# Designing a nanobody against an archaeal pyridoxamine 5'-phosphate oxidase family protein

The target was an archaeal protein of the pyridoxamine 5'-phosphate oxidase family, possibly a single domain of it. Its binding site combined strand residues (H31, I33, V34, F108), helical residues (K54, R55, L100, E102, M103) and loops (K15, G36, S37, I51 to M53, N104 to P106).

Target sequence: MVSVPAEIIELMNAKETTKILVTASSDGQPHAIVCGSIFATPDGKAGVAEILMKRAAKNLKDTGKAALSIAAGPKAYELILSNPSRADSGPMFDGMKAKLAEMNLPCFAVWSFDVVEVWNESAGPDAGKKIC

The binder was a 118-residue nanobody, numbered sequentially here rather than by an antibody scheme.

Starting sequence: QVQLVESGGGLVQAGGSLRLSCAASGSVSSIGIMGWYRQAPGKERELVAAITIREGDTYYADSVKGRFTISRDNAKNTVYLQMNSLKPEDTAVYYCAAINLNLTKLYWGQGTQVTVSS

A model of the two together, with the target as the first chain:
């Protein structure tokens, strides 16, 4: 598990950032969803609320393979995720459930992940470099 | 800047069927989730069914599973709620709702009355 740079954490939590969760089936078929509920946890993990993600949730249970693509203007990053953990109780779940309830949305669970690699996908001289 | 217009409500006998429609206009490319909520007199508004516009993943409240089906026609920017085996308990104003991709804006339609007589 790596420490995600503070700038990237800020992007993960920003409303305007495009956030795509990628998972893979047992057959290796990638599945990508736009996932506005993605956030960074206080302990440096990635989190996502399980609202409407049936295939993604099945993939996480079956393979544990996940990546996060984030983009905001000229900035873009890929986070390689591992060790998915699903919680349907506890402080993180309760907080996310309360936030979604303000919009009359259900929250079935929160998934959390270790971040194991961060890659720069922003245009420029550092494109394609592994950050950590 | 999303407008939602519902249609298809009305009066129906128990056991009957209705199909609600919700047409979206305006900034429709920003919509990630559409769904149907209902509010019976004296009760809180509750989520009945929802669908992700791009993936087609669906949600149903337990009280309607097996009886209601949500679907979408992305070419028309329209979602439908097929309501079968209707019960008096389904009587409510049904509201179409849309949520943008980043989950910051929730848009509502005007509502359509569904009344199920016994």

All structures and outcomes below were computed, and none was measured in an experiment. Each round made two binder edits to the baseline, the best design up to that point.

## CDR2 and CDR3 over the hydrophobic patch

Round 1 introduced A50I+R54Q, which ranked better and became the baseline. In CDR2, alanine 50 had only grazed target L52, whereas isoleucine packed against both L52 and P106, plausibly filling space between these nonpolar residues. Binder position 54 made no steady contact before or after. Binder E55 also gained a salt bridge to target R55.

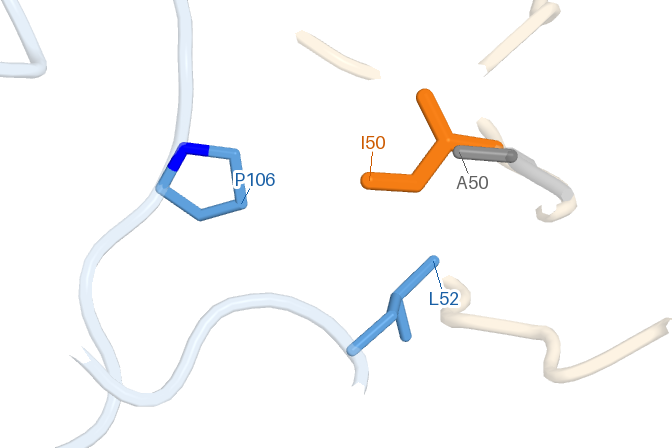
A50I beside target L52 and P106, with the old side chain gray, the new one orange and target residues blue. The close-ups each come from a single predicted structure, whose polar contacts are dashed; only those that persist from model to model count as bonds in the text.

Round 2 made N102Q+L106Q in CDR3; predicted binding improved, and both edits were kept. Asparagine 102 had brushed target K15, V34 and G36, while the longer glutamine hydrogen-bonded to the target's T17 backbone. Glutamine 106 preserved leucine's packing on target M103 and added hydrogen bonds to N104 and the E102 backbone. Binder I33 also picked up target L105. Either new amide could have contributed.

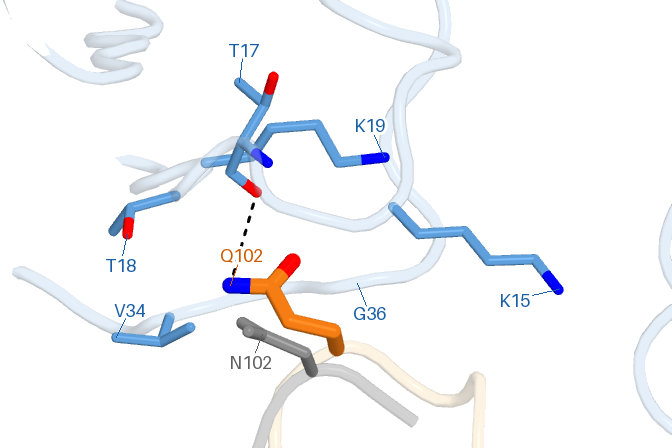
N102Q among target K15, T17, V34 and G36.

In round 3, I50K+L101V scored far below the baseline and was dropped. The variant could not be placed reliably on the target, so its contacts were unknown. Lysine may have been costly because it put a charge where isoleucine had met target L52 and P106, though valine also shortened the side chain that had reached target V34.

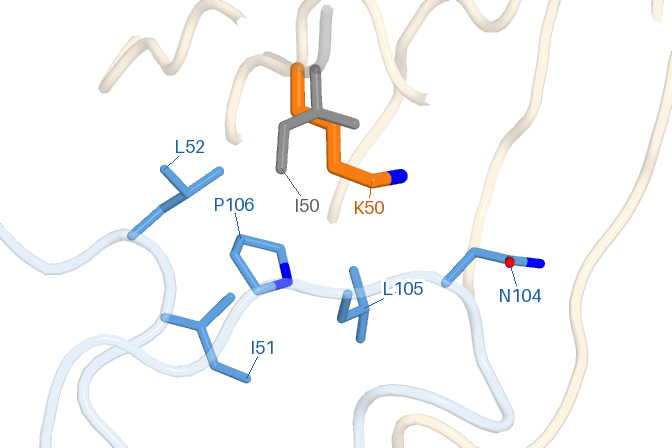
I50K near target L52, L105 and P106.

Round 4, I50A+L101R, gave a predicted loss and was not retained. Alanine again made only glancing contact with target L52, while arginine 101 still packed on target V34. Binder E55 lost a hydrogen bond to target H31 and gained packing on target I33. Together with round 1, this suggested that position 50 benefited from nonpolar bulk, although neither round isolated it.

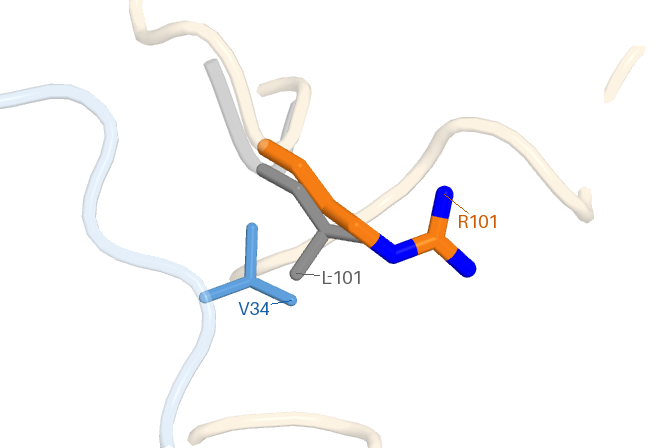
L101R next to target V34.

With I99V+L101E in round 5, the predicted effect was positive, and the pair was carried forward. Valine 99 packed on target L105 as isoleucine had, and glutamate 101 took over leucine's contact with target V34. Binder E55 lost its hydrogen bond to target H31 here too. These contacts did not explain the gain.

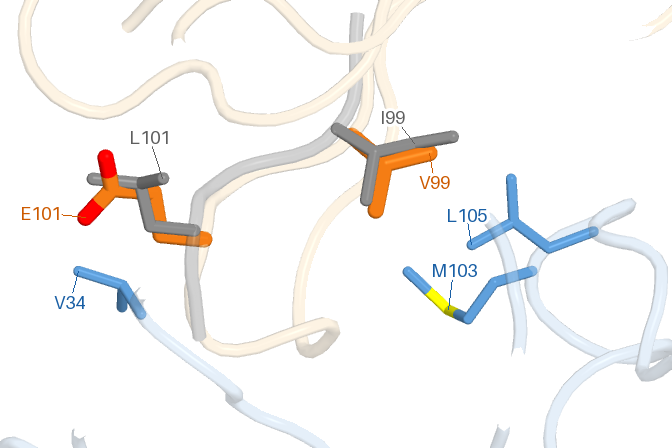
L101E and I99V with target V34, M103 and L105.

## CDR2 along target L52, K54 and F108

Round 6 tried T52Y+T58S, which ranked far worse and was discarded. No dependable binding pose emerged. Threonine 52 had rested on target L52, where a tyrosine ring may have been too large. Position 58 had bonded to target K54 through its backbone, something serine could in principle also do.

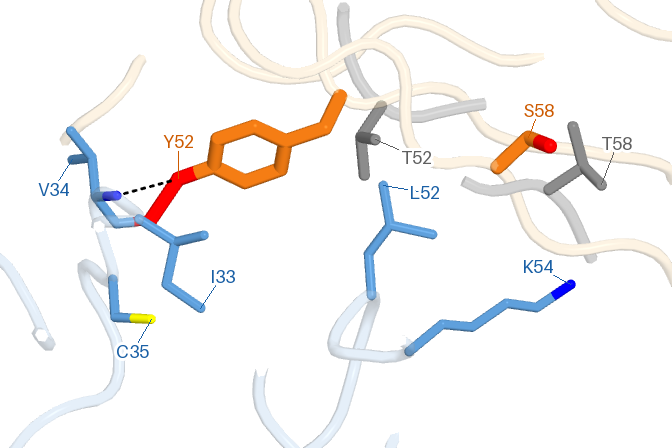
T52Y and T58S near target I33, V34, L52 and K54.

Y59L+K105L reduced predicted binding in round 7, so the baseline stood. Leucine 59 still packed on target F108, and binder position 105 remained only lightly in touch with target M103. One possible explanation was that a flat ring suited F108 better than a branched aliphatic side chain.

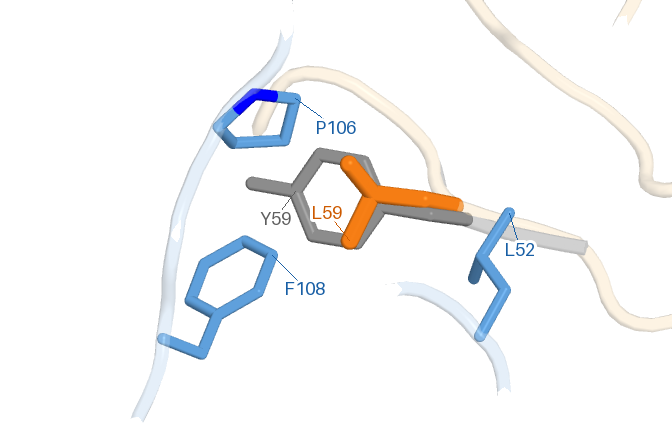
Y59L beside target L52, P106 and F108.

## Polar and nonpolar contacts across both loops

Round 8 paired D57Y+L103D, a large predicted loss that was set aside. The binder's position became uncertain. Aspartate 57 had packed on target L52 and K54 and hydrogen-bonded to the K54 backbone, a short-range arrangement that tyrosine would struggle to copy. Leucine 103 had covered target G36 and S37, where burying a carboxylate could also have been costly.

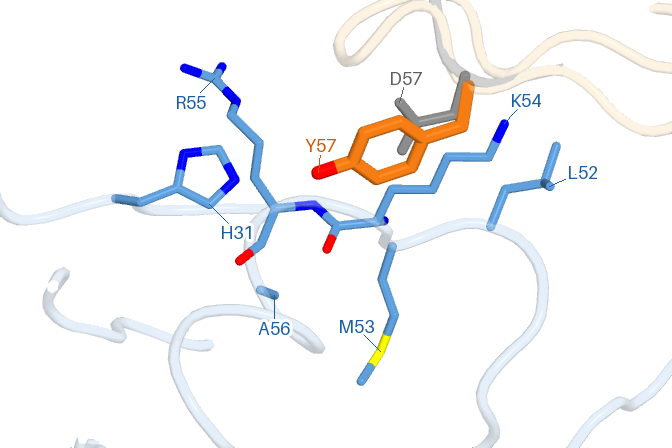
D57Y laid onto the baseline's pose, near target L52, M53, K54 and R55.

In round 9, D57K+Q106H also fell far below the baseline and went no further. Again there was no trustworthy pose. Lysine could not accept a backbone hydrogen bond as aspartate could, and it would have brought positive charge near target K54 and R55. Histidine may also have disrupted glutamine 106's contacts with target M103 and N104.

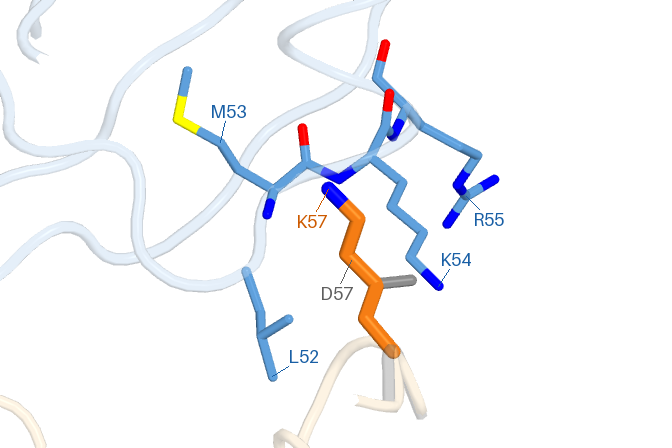
D57K placed on the baseline's pose, with target L52, M53, K54 and R55.

Round 10, E101Y+L103Q, ranked worse and was not adopted. Tyrosine 101 kept the packing on target V34 and showed a backbone-to-backbone hydrogen bond with G36. Glutamine 103 held target G36 but exchanged S37 for L105. Since V34 had accommodated very different side chains, the shift at binder position 103 seemed the likelier cause.

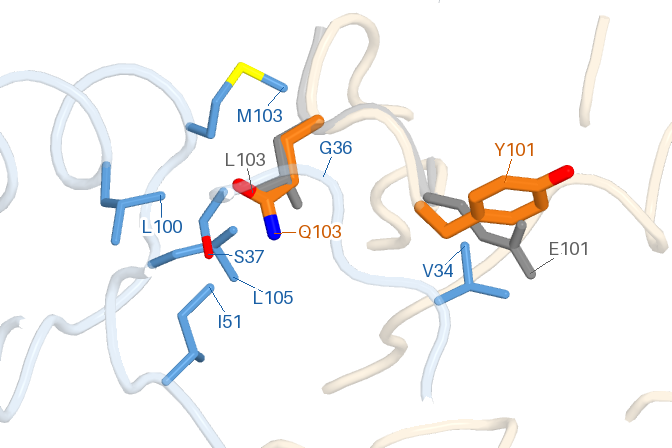
L103Q and E101Y among target V34, G36, S37 and L105.

For L103I+Q106A in round 11, the predicted effect was negative, leaving the baseline unchanged. Isoleucine 103 packed on target G36, L100 and M103 but, like glutamine, gave up S37, hinting that leucine's shape mattered as well as its hydrophobicity. Alanine 106 lost the hydrogen bond to target N104 and only skimmed M103.

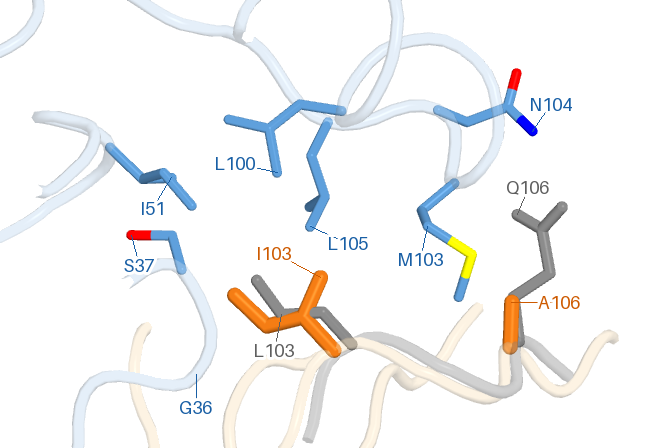
L103I and Q106A with target G36, S37, L100, M103 and N104.

## Around target L52, I33 and F108

Round 12 made I50Q+Y59K, which sharply reduced predicted binding and was dropped. The complex could not be modelled with confidence. Both edits put flexible, polar-tipped side chains against nonpolar surface, at target L52 and P106 for position 50 and target F108 for position 59. Either could have undermined the packing.

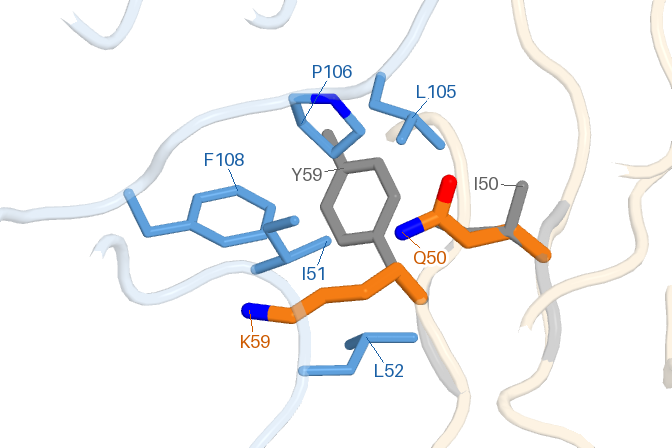
I50Q and Y59K overlaid on the baseline's pose, near target L52, P106 and F108.

T52I+E55V scored far below the baseline in round 13 and was discarded. Isoleucine 52 still packed on target L52, but valine 55 lost the salt bridge to target R55 and had little contact with target H31 and I33. New packing of binder I33 on target I51, and binder Y59 on target L52, did not compensate. Losing glutamate's charge and reach was a plausible cause, though extra bulk at position 52 may have contributed.

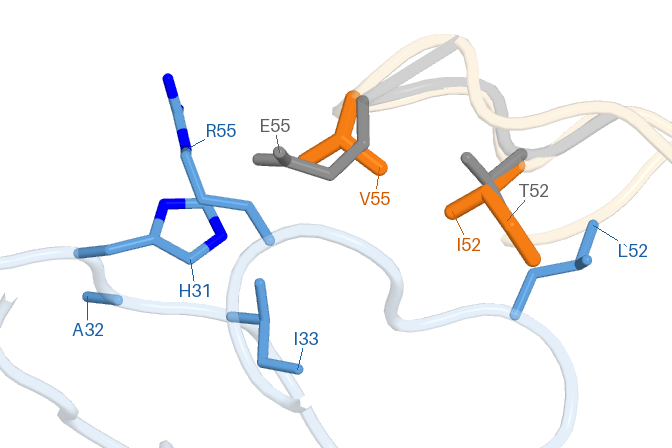
E55V and T52I with target H31, I33, L52 and R55.

Round 14, Y59G+L103P, brought a large predicted loss and was not kept. No convincing pose was found. Glycine removed the ring that had met target F108, while proline replaced the leucine over target G36 and S37 and may have distorted CDR3.

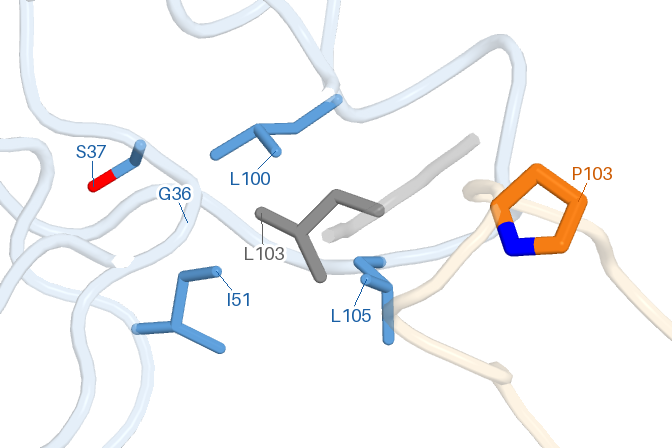
L103P set onto the baseline's pose, near target G36, S37, I51, L100 and L105.

In round 15, T52S+Y59H ranked better and became the baseline. Serine 52 kept the contact with target L52, and histidine 59 kept a ring against target F108. Binder I33 gained packing on target L52, and binder E55 recovered its hydrogen bond to target H31. The smaller side chains may have let their neighbours settle closer, but the two edits were not tested separately.

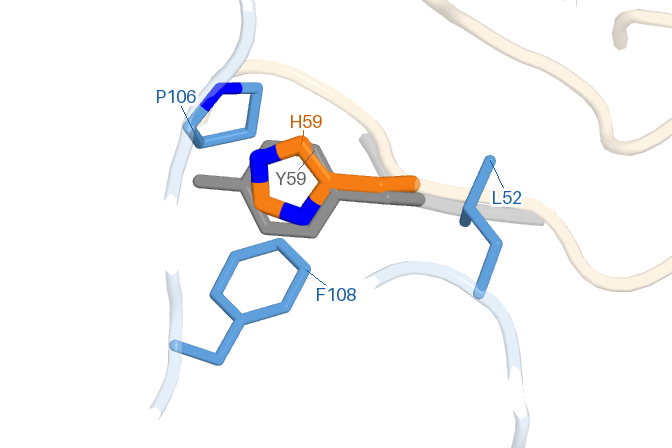
Y59H beside target L52, P106 and F108.

## The whole interface

The round 15 design was the best overall, ranking far above the start with a confidently predicted interface. It carried A50I+T52S+R54Q+Y59H+I99V+L101E+N102Q+L106Q.

Final sequence: QVQLVESGGGLVQAGGSLRLSCAASGSVSSIGIMGWYRQAPGKERELVAIISIQEGDTHYADSVKGRFTISRDNAKNTVYLQMNSLKPEDTAVYYCAAVNEQLTKQYWGQGTQVTVSS

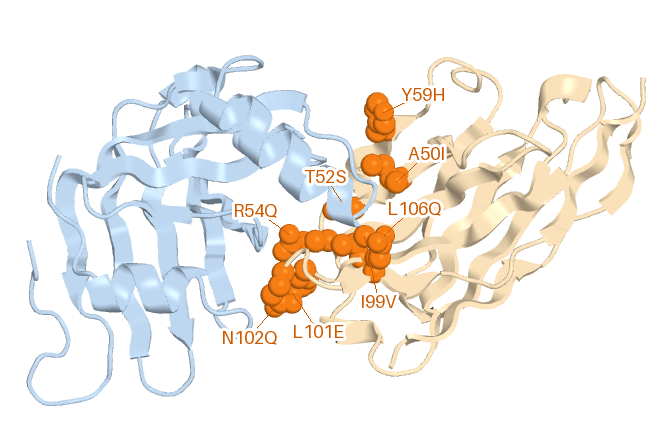
The final complex, with the target pale blue, the binder pale orange and side chains that differ from the start as orange spheres.

The predictions favored nonpolar cover for target L52, L105 and P106, supplied by binder I33, L47, I50 and V99. Beside these, they favored a small side chain at binder position 52 and a ring at 59, facing target F108. Acidic binder residues suited the basic edge, with E55 reaching target H31 and R55, and D57 bonding to the target's K54 backbone.

In CDR3, the predictions favored leucine 103 over target G36 and S37, and glutamine 106 against target E102, M103 and N104. Framework Y37 and W108 also met target N104. Position 101 kept its contact with target V34 across varied side chains, with glutamate in the best design. Binder Q102's bond to target T17 was absent from the final interface, so its value was uncertain.

The predictions disfavored alanine or polar residues at binder position 50, larger side chains at 52, loss of the ring at 59 or of either acid at 55 and 57, and replacement of L103 or Q106. Because every round paired two edits, these preferences remained inferences.